# Shaping a minibinder against a cyanobacterial DUF433 protein

A tryptophan, with its broad indole ring, stands on a helix of the target, a DUF433 domain-containing protein from Cyanophyceae. Nearby lie other helical side chains, a glycine-rich loop and an acidic tail.

Target sequence: MNAKLVNSLVQIIESLTPEEQSLLFERLHNNTIQVTPGVCGGQPRIRNTRIPVWTLVAFRQQGADDEELLRNYPTLNPADLSATWLYYEQHREECDRVIASLNEDRDD

The starting minibinder, 86 residues long: DRRRRRRRRRARREKRKKLFRKFLRLHLKFQAFLDRLPPANEEQAQKLEKKFDALFEAFLEGKISPREFMIEFQRLFLDFEMRFFQ

In silico complex, binder last:
């Protein structure tokens, strides 16, 4: 961990007005999980990648743990996965519906 | 007769699980590769992303079935592999 860098960032953040701090934190959150029309079908995705939240959730439901996901998705970091699981907890119904649509038995 | 119906339903569920798992593996490889492409390949990466986005959008809108989506995605991934791994 680079403590000097962290301390410098804290000093910069503390120089902001409370309104500017709120905007910064809002943008940092929005940068982790993004929704863009026409990208990934409008599904929430990780930062500027094309890795959708629902895909990661589907892998976890199949038994993948965070270590396996990070190994298979070198673009991701642990904070990305934490944000993904938090987002899923807040948007379960929509995410589960997408996953279920791919598993639906339409021949029966 | 009920036993035979249950066996067929179980077999279909297992086949779909295998297909879905295969799709998830291919999807991961496709996205991870696009994220690693050098800037010189950005135009090609954008074209592939647009093809995938259009295919996925059609699936979400119900215009193609889950099976059709899996088949077409696999074709897109094979075309991509041929271009970038030869």
């Amino acid at each position: 961990m680079n403590a000097k860098l962290v301390n410098s960032l804290v000093q910069i953040i503390e120089s902001l007005t409370p309104e500017e701090q709120s905007l910064l934190f809002e943008r940092l959150h929005n940068n982790t999980i993004q929704v863009t029309p026409g990208v990934c079908g409008g599904q929430p995705r990780i930062r500027n990648t094309r890795i959708p939240v629902w895909t990661l959730v589907a892998f976890r439901q199949q038994g993948a743990d965070d270590e396996e996901l990070l190994r298979n998705y070198p673009t991701l970091n642990p904070a990305d996965l934490s944000a993904t699981w938090l987002y899923y907890e807040q948007h379960r119904e929509e995410c589960d519906r997408v996953i279920a649509s791919l598993n639906e038995d339409r021949d029966d | 007769d009920r036993r035979r119906r249950r066996r067929r339903r179980r077999a279909r569920r297992e086949k779909r699980k295998k297909l879905f798992r295969k799709f998830l593996r291919l999807h991961l490889k496709f996205q991870a590769f696009l994220d690693r492409l050098p800037p010189a390949n950005e135009e090609q990466a954008q074209k592939l992303e647009k093809k995938f986005d259009a295919l996925f959008e059609a699936f979400l809108e119900g215009k193609i079935s889950p099976r059709e989506f899996m088949i077409e995605f696999q074709r897109l991934f094979l075309d991509f592999e041929m271009r970038f791994f030869q």

All structures here are computed, and each mutation's effect is inferred from those predictions rather than measured. Every variant is built on the incumbent, the leading design at that point, and compared with it. The first incumbent is the starting design, which has no reliable placement on the target.

## 1. Positions 24 and 27

The variant p.Leu24Tyr + p.His27Tyr alters binder helix 1, where neither old residue has dependable contacts. The pair is expected to hurt. Placement stays uncertain, so no contact explains why.

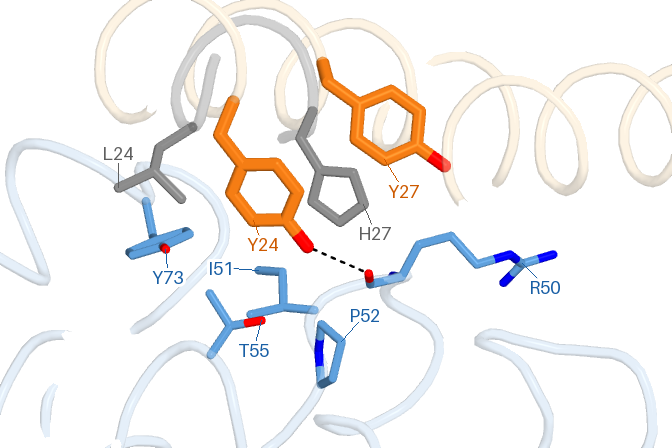
Mutations p.Leu24Tyr + p.His27Tyr near target Arg50, Thr55 and Tyr73, with the old binder laid onto the new pose, old side chains gray, new ones orange and target residues blue. Here and below, any dashes link polar atoms that lie close in one sampled model; the description keeps to bonds found in a majority of the models.

## 2. Position 16

With p.Arg16Leu, helix 1 loses a positive charge that has no established partner. Little difference is expected, and the incumbent stays. The leucine lies against target Asn103, Glu104 and Asp105, polar neighbours that probably offer a hydrocarbon little reward.

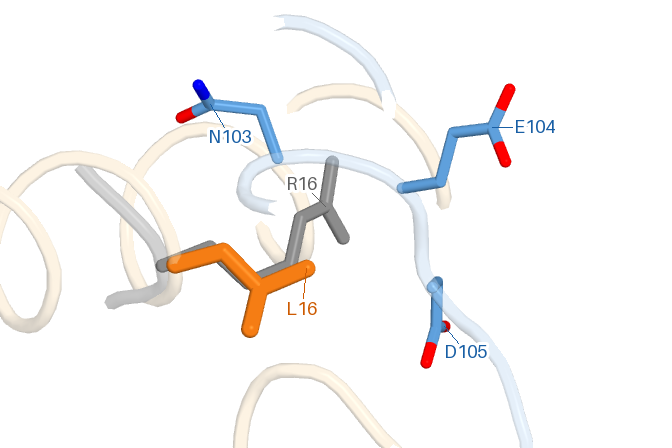
Mutation p.Arg16Leu with target Asn103, Glu104 and Asp105.

## 3. Position 31

The mutation p.Gln31Asp shortens and charges a helix 1 residue whose contacts are undefined. It is expected neither to help nor to hurt. The binder remains unplaced, so this says little about the position's preferences.

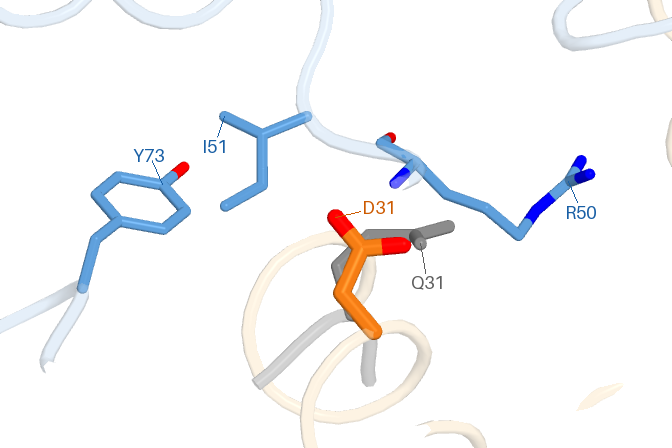
Mutation p.Gln31Asp with target Arg50, Ile51 and Tyr73.

## 4. Positions 27 and 32

In p.His27Gln + p.Ala32Arg, two more helix 1 residues without known partners are replaced. This variant is expected to help and becomes the incumbent.

The binder now has a defined position. Its Gln27 meets target Trp54 and hydrogen-bonds to Thr55, while its Arg32 hydrogen-bonds to target Asn72. These flexible polar side chains may fix the helix's register, although their contributions cannot be separated.

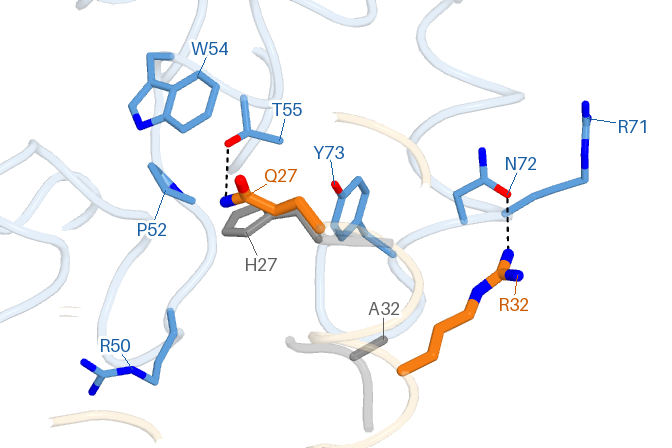
Mutations p.His27Gln + p.Ala32Arg with target Trp54, Thr55, Arg71 and Asn72.

## 5. Positions 16 and 20

Next comes p.Arg16Lys + p.Phe20His. Binder Arg16 lies along target Asn103 to Asp105, forming a salt bridge with the aspartate, while binder Phe20 nestles among target Ala58, Ile99, Leu102 and Asn103.

The combination is expected to hurt badly, and the placement becomes unreliable. Lysine keeps the charge, so a polar histidine in a largely hydrophobic pocket is the likelier, though unproven, cause.

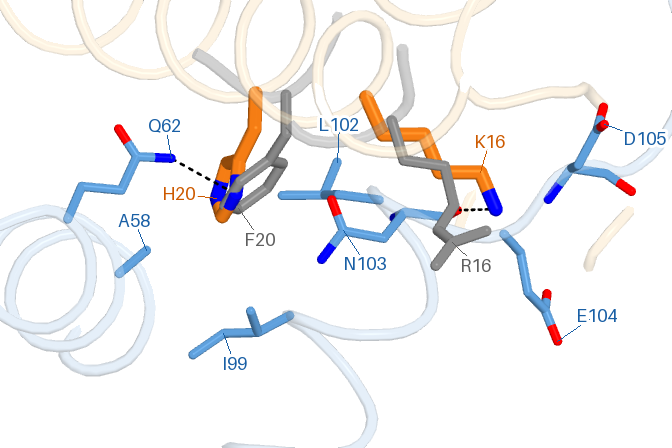
Mutations p.Arg16Lys + p.Phe20His with target Ala58, Ile99, Leu102 and Asp105.

## 6. Positions 28 and 46

The variant p.Leu28Val + p.Gln46Glu changes a helix 1 leucine resting on target Asn72 and Tyr73, and a helix 2 glutamine with no lasting partner. Together they are expected to help, and both are carried forward.

Binder Val28 keeps those neighbours and adds target Phe59, while binder Glu46 stays clear of the interface. Elsewhere, binder Phe56 reaches target Gly41 and binder Gln27 eases away from target Trp54. The compact valine may seat the helix better, but the added charge could also matter.

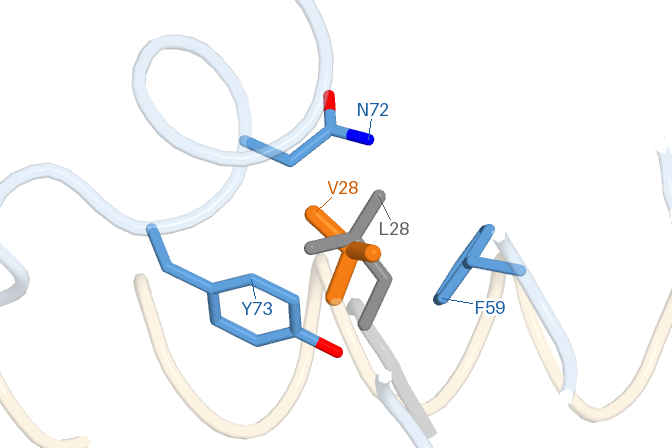
Mutation p.Leu28Val with target Phe59, Asn72 and Tyr73.

## 7. Positions 21 and 70

With p.Arg21Gln + p.Met70Gln, the binder changes a helix 1 arginine leaning on target Gln62 and a helix 3 methionine grazing target Leu102. These mutations are expected to hurt severely. No dependable arrangement survives, perhaps because glutamine replaces the methionine's hydrophobic support poorly, though either mutation could contribute.

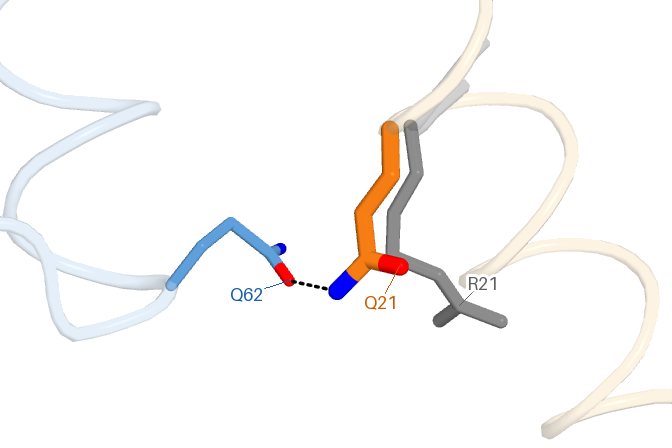
Mutation p.Arg21Gln with target Gln62.

## 8. Positions 24 and 32

Binder Leu24 covers target Ala58 and Phe59, and binder Arg32 hydrogen-bonds to the backbone of target Arg71. Replacing them through p.Leu24Glu + p.Arg32Tyr is expected to hurt greatly. The complex loses definition. Burying a carboxylate against nonpolar residues is probably costly, and tyrosine may not reproduce arginine's bond.

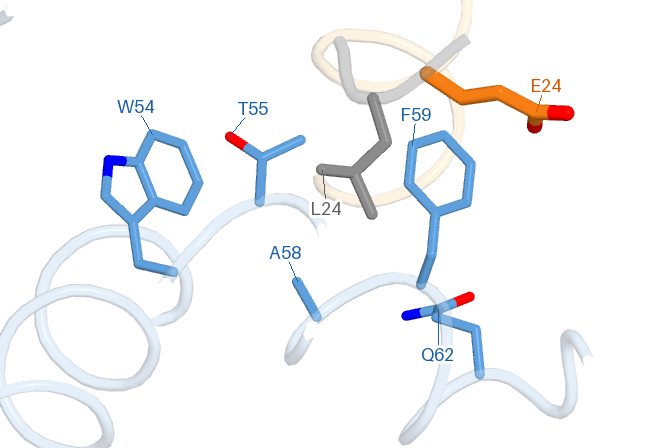
Mutation p.Leu24Glu near target Ala58 and Phe59, with the variant laid onto the earlier design's pose.

## 9. Positions 27 and 65

The pair p.Gln27Met + p.Ser65Met replaces a glutamine brushing target Trp54 and Thr55 and a loop serine without regular contacts. It is expected to hurt.

Binder Met27 only skims target Trp54, Thr55 and Tyr73, and binder Met65 meets target Arg106, Asp107 and Asp108. Binder Val28 loses target Tyr73. A greasy side chain presumably gains little from that charged tail.

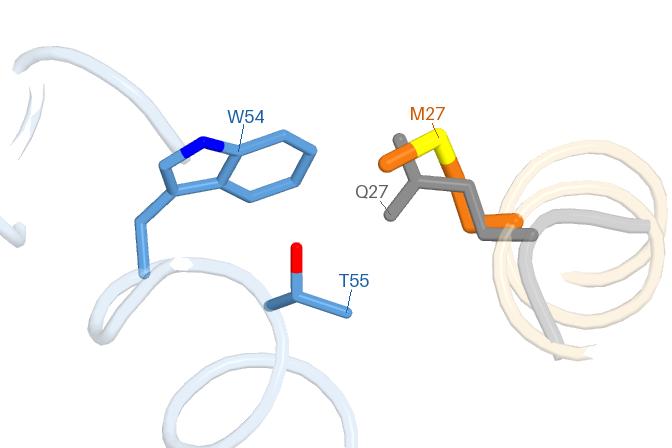
Mutation p.Gln27Met with target Trp54 and Thr55.

## 10. Positions 21 and 53

In p.Arg21Gln + p.Asp53Glu, the binder's contact with target Gln62 is altered along with an aspartate on helix 2. That aspartate touches target Val39, hydrogen-bonds to the Cys40 backbone and forms a salt bridge with Arg50. The variant is expected to hurt.

Binder Gln21 hardly reaches target Gln62. Binder Glu53 bonds to the backbone of target Cys40 and Gly41 but cedes the Arg50 salt bridge to binder Glu49, suggesting that aspartate's length fits better. Since the complex holds together with Gln21, suspicion for the collapse in variant 7 shifts toward p.Met70Gln.

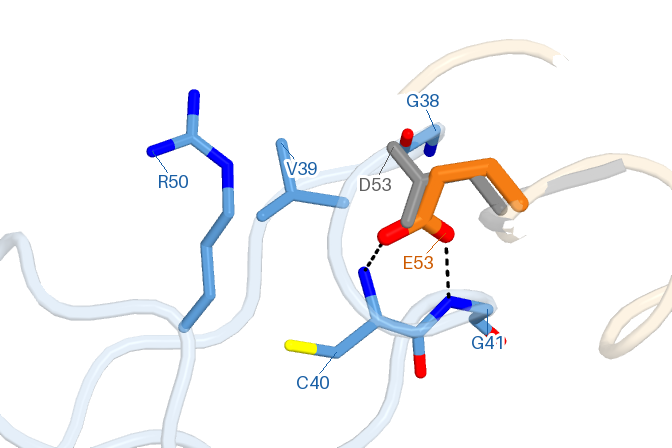
Mutation p.Asp53Glu with target Val39, Cys40, Gly41 and Arg50.

## 11. Positions 21 and 66

The variant p.Arg21Val + p.Pro66Asp replaces the arginine beside target Gln62 and a helix 3 proline set against target Ser101 and Leu102. It is expected to hurt heavily, leaving the placement uncertain. Aspartate may be unwelcome beside a leucine and an acidic tail, while valine is a poor helix former.

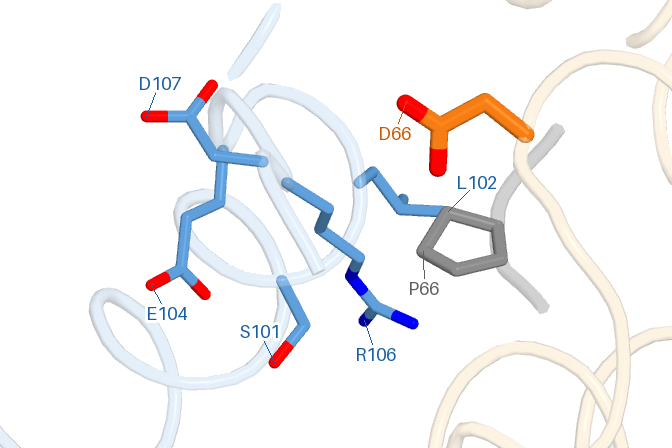
Mutation p.Pro66Asp with target Ser101, Leu102, Glu104 and Asp107.

## 12. Position 31

Binder Gln31 rests against target Ile51 and Tyr73. Enlarging it with p.Gln31Tyr is expected to hurt. Yet the tyrosine retains both neighbours, adds target Arg50 and Pro52, and hydrogen-bonds to the Arg50 backbone. The contacts do not explain the loss, and touching more of the target is evidently no guarantee of a predicted gain.

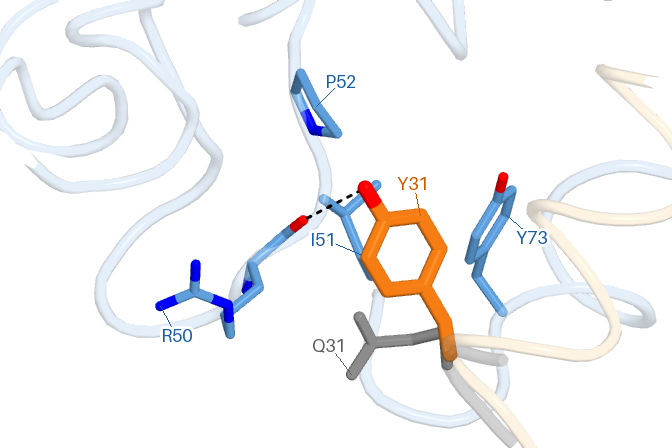
Mutation p.Gln31Tyr with target Arg50, Ile51, Pro52 and Tyr73.

## 13. Positions 25 and 60

The mutations p.Arg25Val + p.Leu60Val shorten a helix 1 arginine skimming target Phe59 and a helix 2 leucine lying on target Gly41. They are expected to hurt.

Binder Val25 remains marginal, binder Val60 only brushes target Gly41 and Gln43, and the binder's own Phe59 loses target Ser101. Valine may be too short to cover the glycine loop.

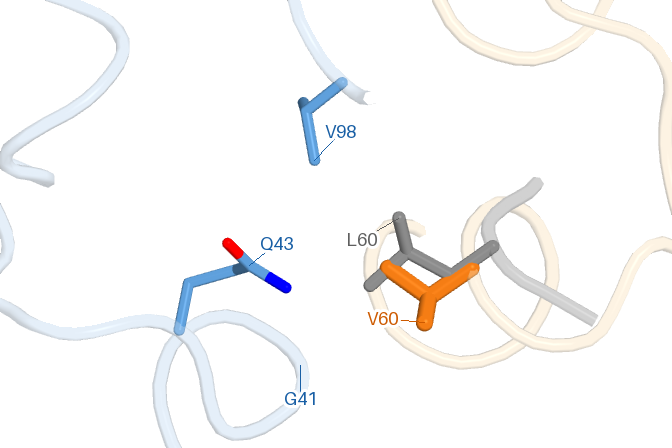
Mutation p.Leu60Val with target Gly41, Gln43 and Val98.

## 14. Positions 12 and 25

With p.Arg12Phe + p.Arg25Pro, helix 1 gives up the arginine salt-bridged to target Asp105 and the one grazing target Phe59. The change is expected to hurt sharply, and no trustworthy placement remains. Phenylalanine cannot pair with an acid, and a mid-helix proline interrupts backbone hydrogen bonding, so either might be responsible.

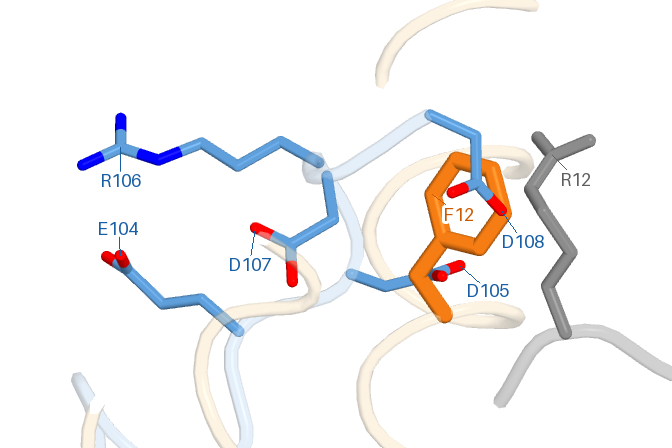
Mutation p.Arg12Phe near target Glu104 to Asp108, with the variant laid onto the earlier design's pose.

## 15. Positions 7 and 27

Binder Arg7 has no persistent partner, and binder Gln27 lightly touches target Trp54 and Thr55. The variant p.Arg7Gly + p.Gln27Met is expected to hurt.

Binder Met27 settles against target Trp54, but binder Phe56 leaves target Gly41. Both Met27 variants fall behind, hinting that this position prefers a polar tip, although glycine may also loosen the helix.

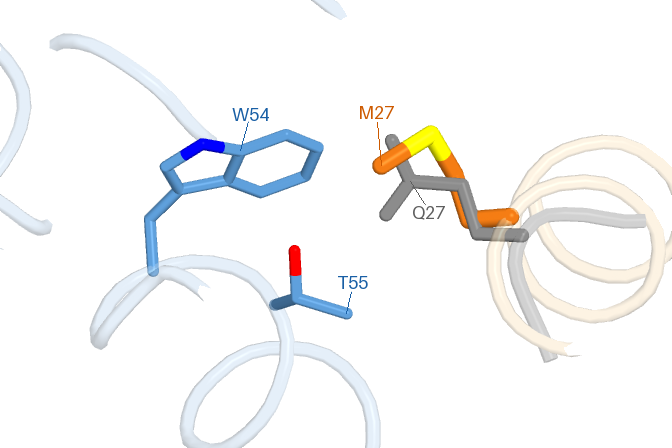
Mutation p.Gln27Met with target Trp54 and Thr55.

## 16. Positions 27 and 30

In p.Gln27Arg + p.Phe30Tyr, that same glutamine changes together with a helix 1 phenylalanine that makes no sustained target contact. The pair is expected to help greatly and becomes the incumbent.

Binder Arg27 stretches over target Pro52 and Trp54 and hydrogen-bonds to Thr55. Binder Tyr30 hydrogen-bonds to target Arg50, plausibly through its added hydroxyl. This comparison alone cannot divide the credit.

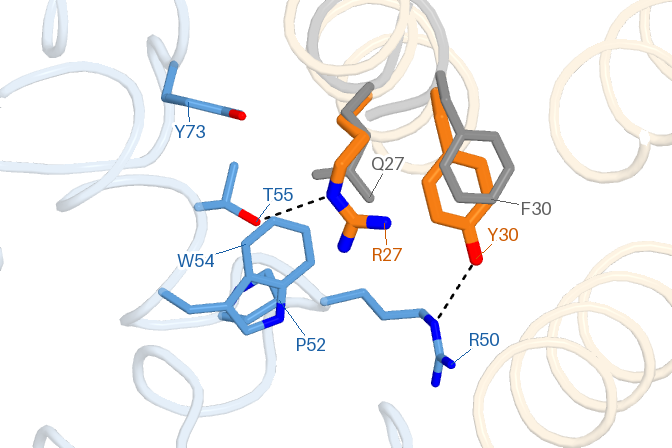
Mutations p.Gln27Arg + p.Phe30Tyr with target Arg50, Pro52, Trp54 and Thr55.

## 17. Position 27

The reversion p.Arg27Gln removes the arginine that spans target Pro52 and Trp54 and bonds to Thr55. It is expected to help, and this variant takes over as incumbent.

Binder Gln27 simply rests on target Thr55, while binder Tyr30 now lies against target Arg50. Binder Arg16 loses its salt bridge to target Asp105 but bonds to the Ser101 backbone. The smaller glutamine may let the helix settle. Because this design differs from variant 6 only by p.Phe30Tyr, the tyrosine earns the credit for the predicted gain since then.

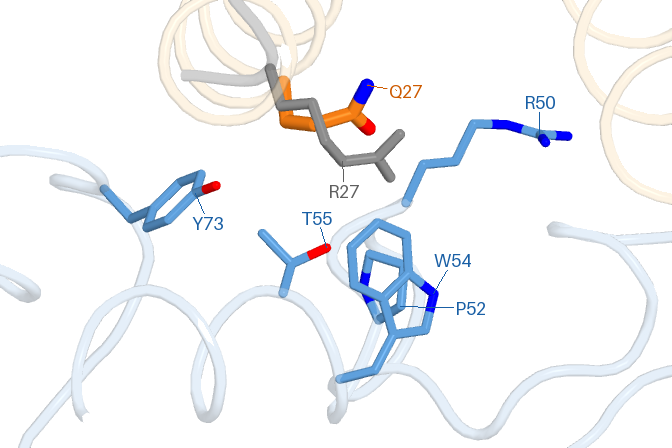
Mutation p.Arg27Gln with target Arg50, Pro52, Trp54 and Thr55.

## 18. Positions 31 and 35

The variant p.Gln31Val + p.Asp35Met alters helix 1 again. Binder Gln31 now hydrogen-bonds to the target Arg50 backbone and touches Ile51 and Tyr73, while binder Asp35 just reaches target Thr75. These mutations are expected to hurt considerably.

Binder Val31 contacts the same residues without the hydrogen bond, and binder Met35 lies on target Thr75. Farther away, binder Arg16 loses its backbone bonds to the target. Lost polar anchoring is a plausible cause, though Tyr31 showed that a bond here is not sufficient.

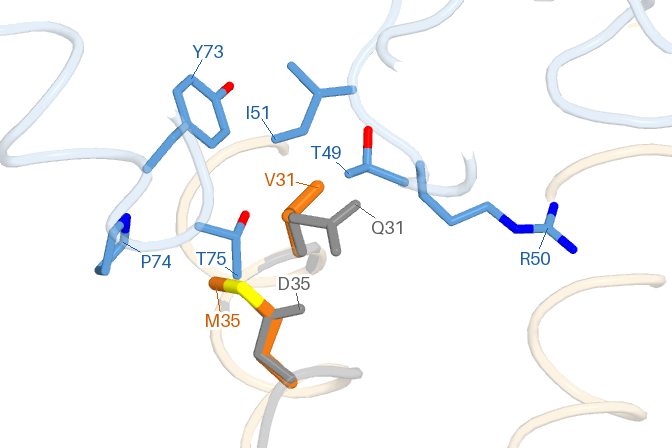
Mutations p.Gln31Val + p.Asp35Met with target Arg50, Ile51, Tyr73 and Thr75.

## 19. Positions 6 and 17

In p.Arg6Pro + p.Lys17Arg, helix 1 changes at an arginine away from the interface and a lysine grazing target Asn103. The expected effect is neutral, so the incumbent stands. Binder Pro6 finds no steady partner and binder Arg17 is as peripheral as the lysine, which probably explains the tolerance.

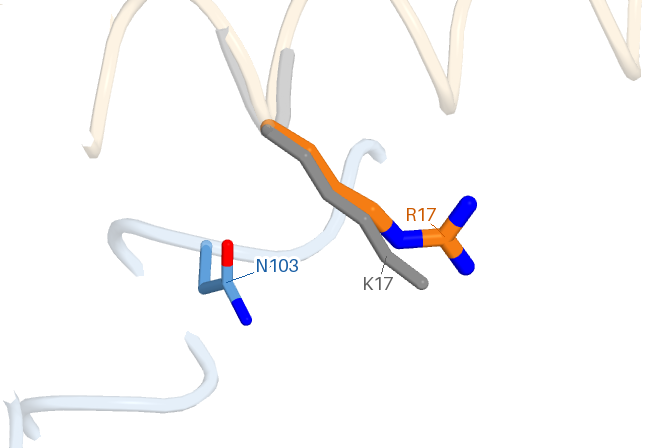
Mutation p.Lys17Arg with target Asn103.

## The resulting design

Variant 17 is the best overall, carrying p.His27Gln + p.Leu28Val + p.Phe30Tyr + p.Ala32Arg + p.Gln46Glu. Its interface is confidently modelled, and it is expected to do far better than the start.

Final sequence: DRRRRRRRRRARREKRKKLFRKFLRLQVKYQRFLDRLPPANEEQAEKLEKKFDALFEAFLEGKISPREFMIEFQRLFLDFEMRFFQ

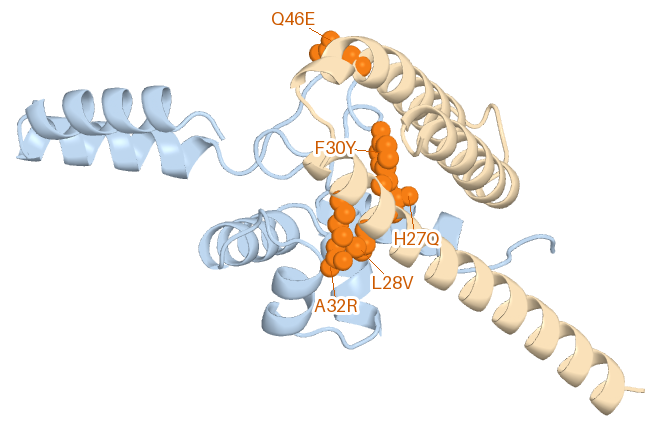
The final complex, with the target pale blue, the binder pale orange and side chains that differ from the start as orange spheres.

## What the predictions favor

The predictions favor a hydrophobic centre on helix 1. Binder Phe20 sits among target Trp54, Ala58, Ile99 and Leu102, with Phe23 beside the tryptophan. Binder Leu24 and the compact Val28 cover target Phe59. From helix 3, nonpolar Pro66, Phe69 and Met70 gather around target Leu102, while Phe56 and Leu60 of helix 2 cover target Gly41.

Polar groups surround this centre. Target Arg50 receives the binder's Tyr30 ring, the best-isolated gain, along with a backbone bond from Gln31 and salt bridges from Glu49 and Asp53. Binder Gln27 suits target Thr55, binder Arg32 bonds to the backbone of target Arg71 and Asn72, and binder Arg12 and Arg16 meet the start of the acidic tail. Binder Arg21 leans on target Gln62.

The predictions disfavor tyrosine at binder position 31 and prefer glutamine to arginine at 27. Paired mutations give less certain grounds to avoid polar or charged replacements at 20, 24, 66 and 70, methionine at 27, a longer acid at 53, shorter side chains at 21 and 60, and proline in the middle of helix 1.